Mutating a nanobody against an HTH-like domain

The target was an HTH-like domain-containing protein from Alphaproteobacteria: MRLEDAAKALRAMYDDPATGKAVSIHLFGIRYADSLKGMPLEEIVIRAGLPKSYQTEVRKGINLARHVVEK

The starting nanobody, numbered sequentially along its chain, was: QVQLQESGGGLVMTGGSLRLSCAVSGRIFSLAIVAWFRQAPGKEREFVSGMDLIIGVTYSADSVKDRFTISRDKTKNTVYLQMNSLKPEDTAVYYCAAALKATDDEEILLRSVDYWGQGTQVTVSS

All structures and binding changes were computed, and none was checked by experiment.

The first mutant, made from the starting nanobody as reference, changed S to T at position 30 in CDR1, and I to L at 54 and I to R at 55 in CDR2. S30 had grazed target R31, while I54 had packed against target A9, M13 and Y32, and I55 against D5, K8 and A9. The prediction was greatly reduced binding. No reliable pose emerged. Both isoleucines had lain on a largely nonpolar helical surface, which a different branching pattern or a charge may have suited poorly.

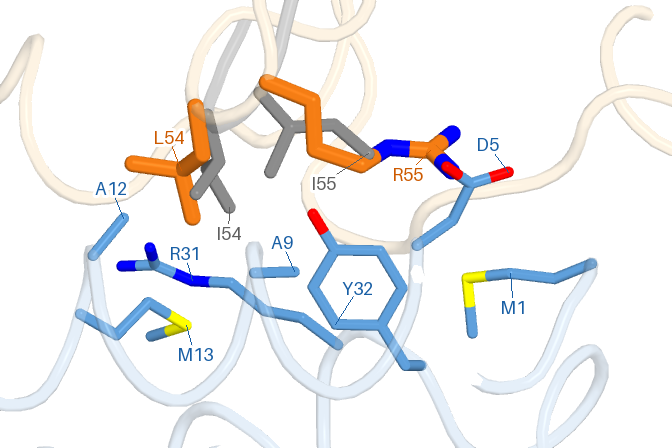
I to L at 54 and I to R at 55 near target A9, M13 and Y32, with old side chains gray, new ones orange and target residues blue. Only one of the repeated predictions is pictured each time, with dashes for its possible hydrogen bonds; the description keeps to bonds found in a majority of the models.

The second mutant changed L to D at position 100 in CDR3, where leucine had only brushed target R31. Predicted affinity held about steady. Aspartate made the same marginal contact, apparently without pairing usefully with the arginine, and was not kept.

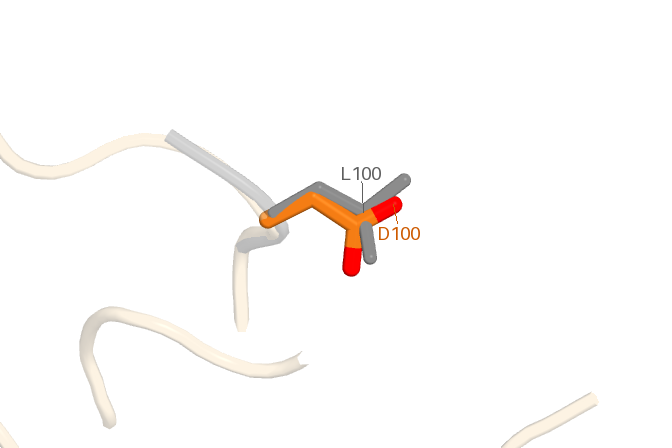
L to D at 100, with no target residue close enough to draw.

The third mutant combined F to Y at position 29, I to R at 55 and L to Y at 100. The backbone of F29 had hydrogen-bonded to target R31, I55 had rested on target D5, K8 and A9, and L100 had been peripheral. Built from the reference, this was predicted to be much the weaker binder. Its placement was uncertain. Arginine at 55, shared with the first mutant, was a suspect, since target K8 could repel it, but it was never tried alone.

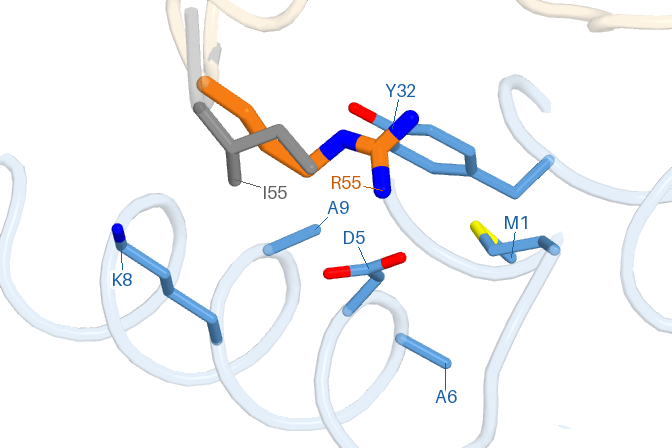
I to R at 55 beside target D5, K8 and A9.

The fourth mutant changed K to W at position 101 in CDR3, where lysine had hydrogen-bonded to the backbone of target A65. This was expected to weaken the complex. The model could not place the mutant confidently. A rigid indole probably could not reach the backbone as the flexible lysine had.

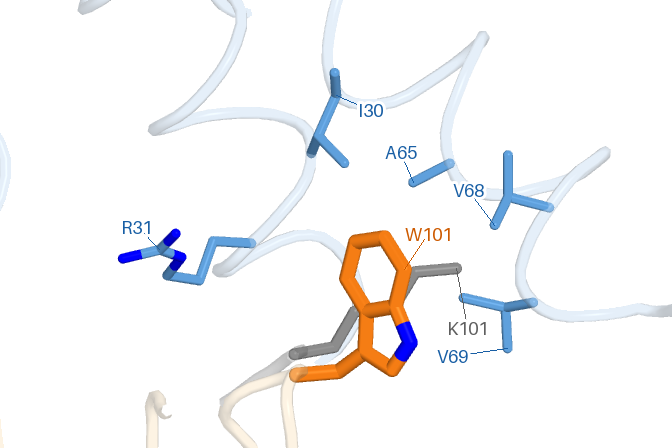
K to W at 101 near target I30, R31 and A65.

The fifth mutant carried F to Y at position 29, I to D at 55 and V to Y at 57. F29 and I55 had made the contacts already described, and V57 had skimmed target D5. When modeled, the complex was strongly destabilized. No dependable pose remained. Aspartate at 55 would offer less nonpolar surface and bring a like charge near target D5, although either tyrosine could also have contributed.

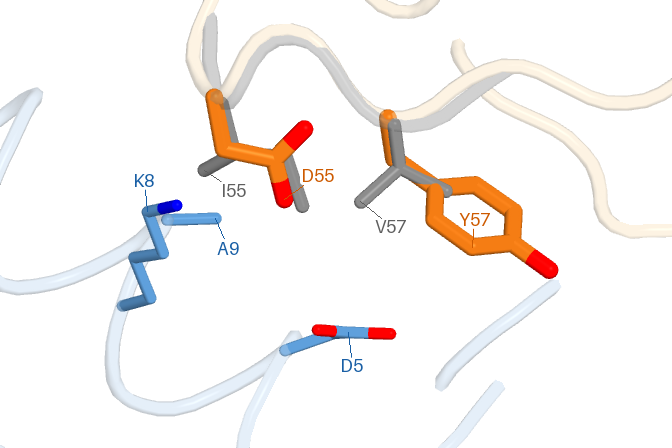
I to D at 55 and V to Y at 57, laid onto the reference pose beside target D5, K8 and A9.

The sixth mutant changed I to L at position 108 in CDR3, which had packed against target D34. Predicted binding was essentially unaffected. Leucine preserved that packing, though binder T103 lost its hydrogen bond to D34. Either isomer seemed to serve, and the reference kept isoleucine.

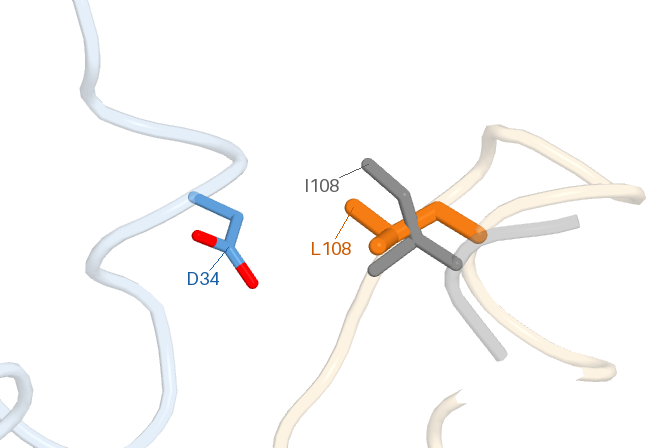
I to L at 108 beside target D34.

The seventh mutant changed I to F at position 54, the residue resting on target A9, M13 and Y32. The calculation pointed to a large loss of binding. It gave no trustworthy arrangement of the two proteins, suggesting that this site wanted a compact hydrophobic group and lacked room for a ring.

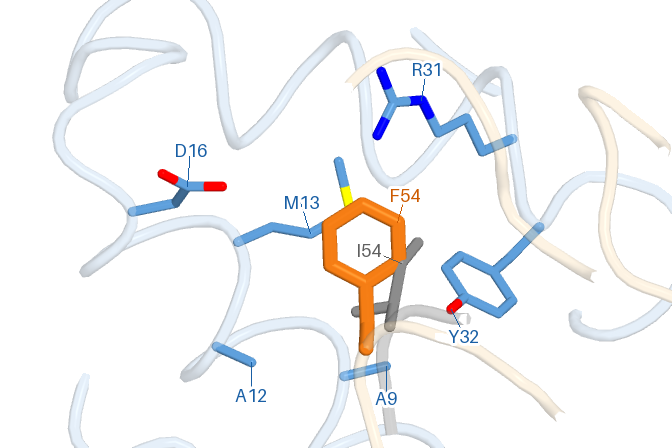
I to F at 54 among target A9, A12, M13 and Y32.

The eighth mutant changed K to R at position 101, the hydrogen-bond donor to the backbone of target A65. Predicted affinity improved. Arginine kept that bond and also packed against A65, although binder T103 lost its bond to target D34. Unlike tryptophan, arginine retained lysine's reach and charge, and its broad, flat tip probably added useful surface. This mutant became the reference.

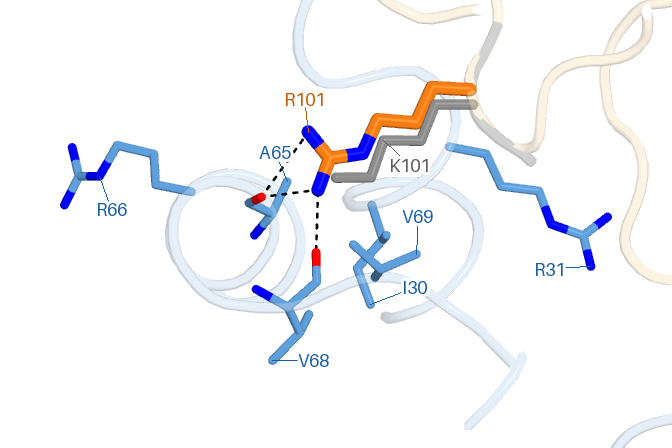
K to R at 101 near target I30, R31, A65 and V68.

The ninth mutant combined S to I at position 30, L to W at 53 and L to K at 100. S30 and L100 had lightly touched target R31, and L53 had made no consistent contact. Compared with the reference, it was predicted to be much the stronger binder. K100 hydrogen-bonded to the backbone of target E70, binder I30 grazed target R31, E70 and K71, and W53 still lacked a steady contact. Elsewhere, binder T103 regained its bond to target D34 and binder D104 packed against target M1, while binder I54 lost its packing on target A9 and binder A102 lost a backbone bond to target S35. Lysine's reach to the target's C-terminal tail was a plausible cause, though not an isolated one. All three mutations entered the reference.

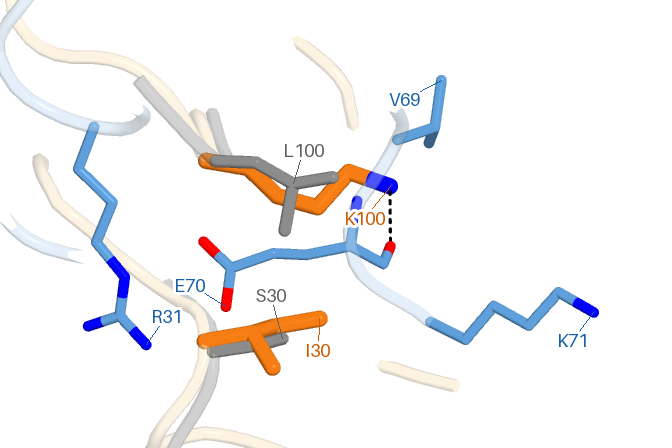
L to K at 100 and S to I at 30 near target R31, E70 and K71.

The tenth mutant carried R to Y at position 27, F to W at 29 and D to N at 52. R27 had hydrogen-bonded to the backbone of target K71, and the F29 backbone to target R31. D52 had both packed against and hydrogen-bonded to target Y32. These mutations were expected to weaken the complex severely. The pose was unresolved. Two polar anchors had been altered at once, and asparagine may have been a poorer partner for the tyrosine than charged aspartate.

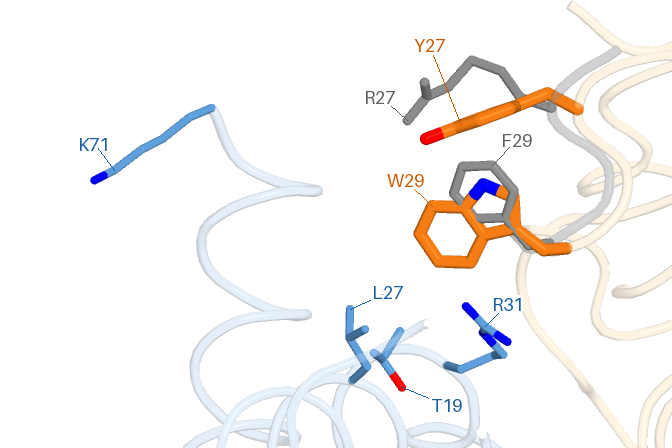
F to W at 29 and R to Y at 27 near target R31 and K71.

The eleventh mutant changed R to L at position 27, D to G at 52 and I to F at 108. R27 and D52 had held target K71 and Y32, while I108 by now only brushed target D34. The modeled complex was greatly destabilized. No convincing pose was found. Neither leucine nor glycine can form a side-chain hydrogen bond, so loss of the same two anchors was a likely explanation.

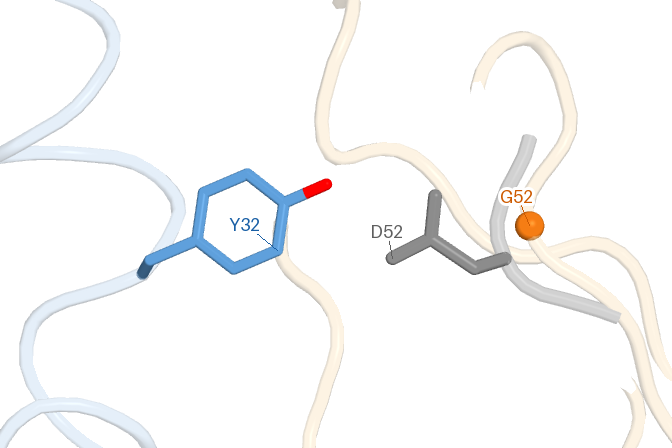
D to G at 52, laid onto the reference pose beside target Y32.

The twelfth mutant combined F to G at position 29, I to V at 54 and E to P at 106. F29 had bonded to target R31 through its backbone, I54 had packed against target M13 and Y32, and E106 had had no regular partner. Under these mutations, predicted binding was better. G29 kept the backbone bond, so that contact needed no ring. V54 touched target A9 as well as M13 and Y32, binder I30 settled against target E70, and P106 made no steady contact. Valine may have fitted more snugly, but altered loop flexibility from glycine or proline could also have mattered. This mutant became the reference.

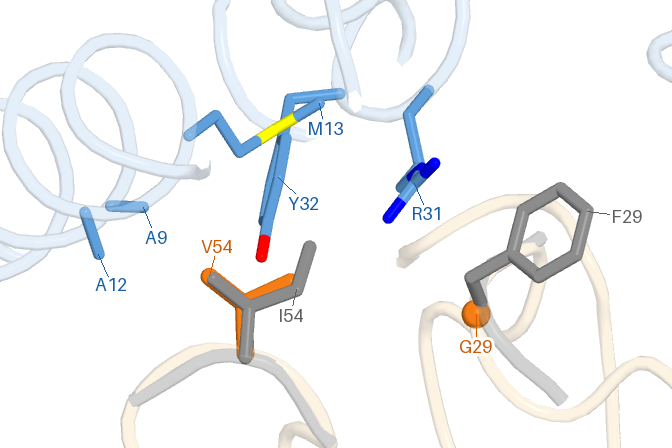
I to V at 54 and F to G at 29 near target A9, M13, R31 and Y32.

The thirteenth mutant changed V to I at position 54, I to V at 55 and K to L at 100. V54 had covered target A9, M13 and Y32, I55 had covered D5, K8 and A9, and K100 had bonded to the backbone of target E70. The prediction was sharply reduced binding. I54 kept valine's partners, but V55 no longer packed against D5, L100 merely grazed target R31 and E70, and binder T103 lost its packing on target D34. The shorter side chain at 55 and the missing donor at 100 were the likelier causes.

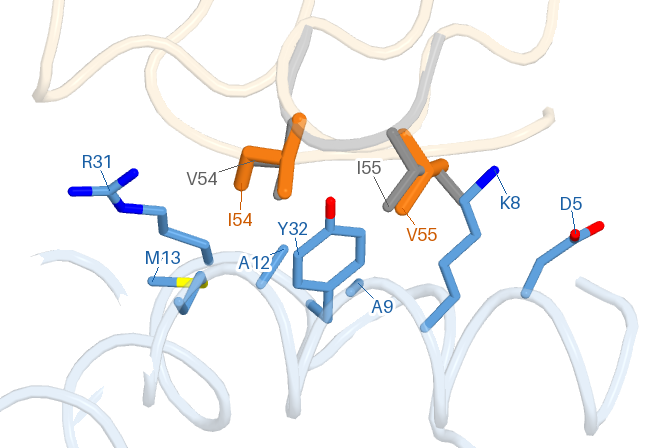
V to I at 54 and I to V at 55 beside target D5, K8, A9, M13 and Y32.

The fourteenth mutant changed only R to Y at position 27, where arginine had bonded to the backbone of target K71. Predicted affinity declined. Tyrosine packed against K71 but lost the hydrogen bond, suggesting that the end of the target chain was better served by a long, positive donor than by ring contact.

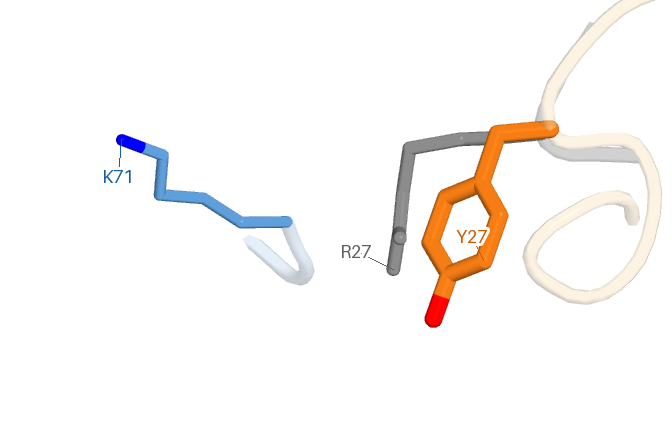
R to Y at 27 beside target K71.

The fifteenth mutant carried I to L at position 30, A to S at 32 and R to H at 101. Binder I30 had packed against target E70, and A32 against target R31. R101 by now lay against target I30, R31 and A65 and bonded to the backbones of A65 and V68. This was predicted to be a far weaker binder than the reference. S32 gained a hydrogen bond to R31, but L30 only brushed that residue, H101 retained just the packing on target I30, and binder V54 lost its packing on target Y32. Histidine was probably too short to replace arginine, though the other mutations may have shared the cost.

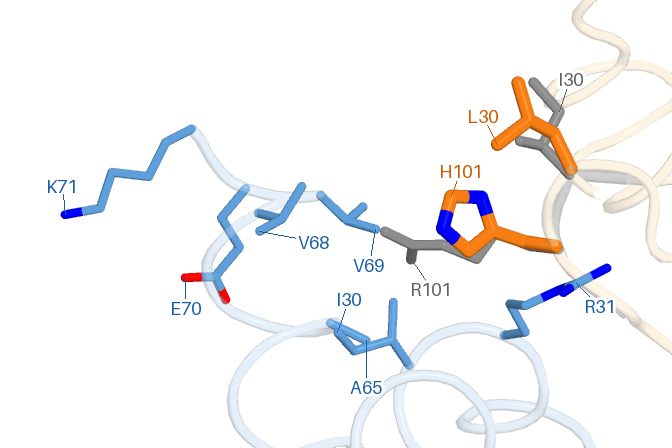
R to H at 101 and I to L at 30 near target I30, R31, A65, V68 and E70.

The sixteenth mutant changed L to W at position 31, A to Q at 32 and K to Y at 100. Binder L31 had skimmed target R31, A32 had packed against it, and K100 had bonded to the backbone of target E70. The complex was expected to be much weaker. Its geometry could not be assigned with confidence. Larger side chains may have crowded R31 just as the lysine anchor was removed.

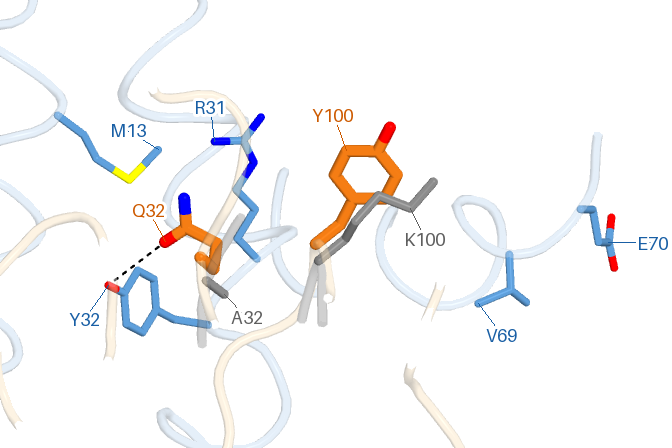
A to Q at 32 and K to Y at 100 near target R31, Y32 and E70.

The twelfth mutant remained the best design, with a confidently modeled interface and predicted binding far better than at the start. It carried G29, I30, W53, V54, K100, R101 and P106 as its mutations: QVQLQESGGGLVMTGGSLRLSCAVSGRIGILAIVAWFRQAPGKEREFVSGMDWVIGVTYSADSVKDRFTISRDKTKNTVYLQMNSLKPEDTAVYYCAAAKRATDDPEILLRSVDYWGQGTQVTVSS

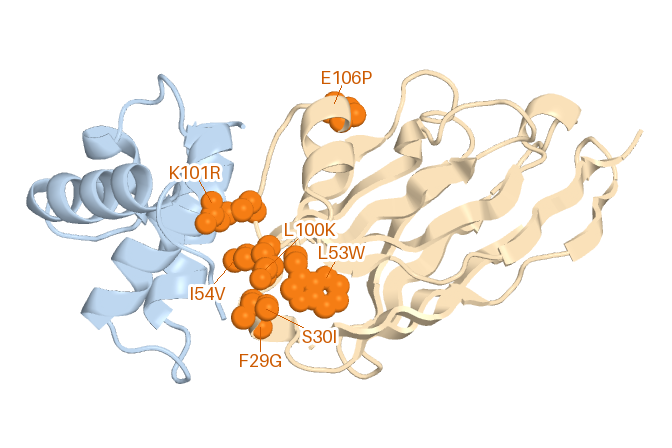
The whole final complex, with the target pale blue, the binder pale orange and side chains that differ from the start as orange spheres.

The predictions favored a binder with compact, branched hydrophobic residues, V54 and I55, on the target surface running from D5 to M13, and with D52 bonded to target Y32. They also favored long, positive donors at binder positions 27, 100 and 101, reaching the target backbone at K71, at E70, and at A65 and V68, respectively. Around these, the backbones of binder G29 and A102 and the small side chain of A32 engaged target R31, while binder I30, T103 and D104 met target E70, D34 and M1, respectively.

The clearest things to avoid, each predicted to weaken binding on its own, were aromatic replacements at binder positions 27, 54 and 101. Charge or a shorter side chain at 55, loss of D52 or K100, and extra bulk at 31 and 32 also appeared unfavorable, but only in combination with other mutations.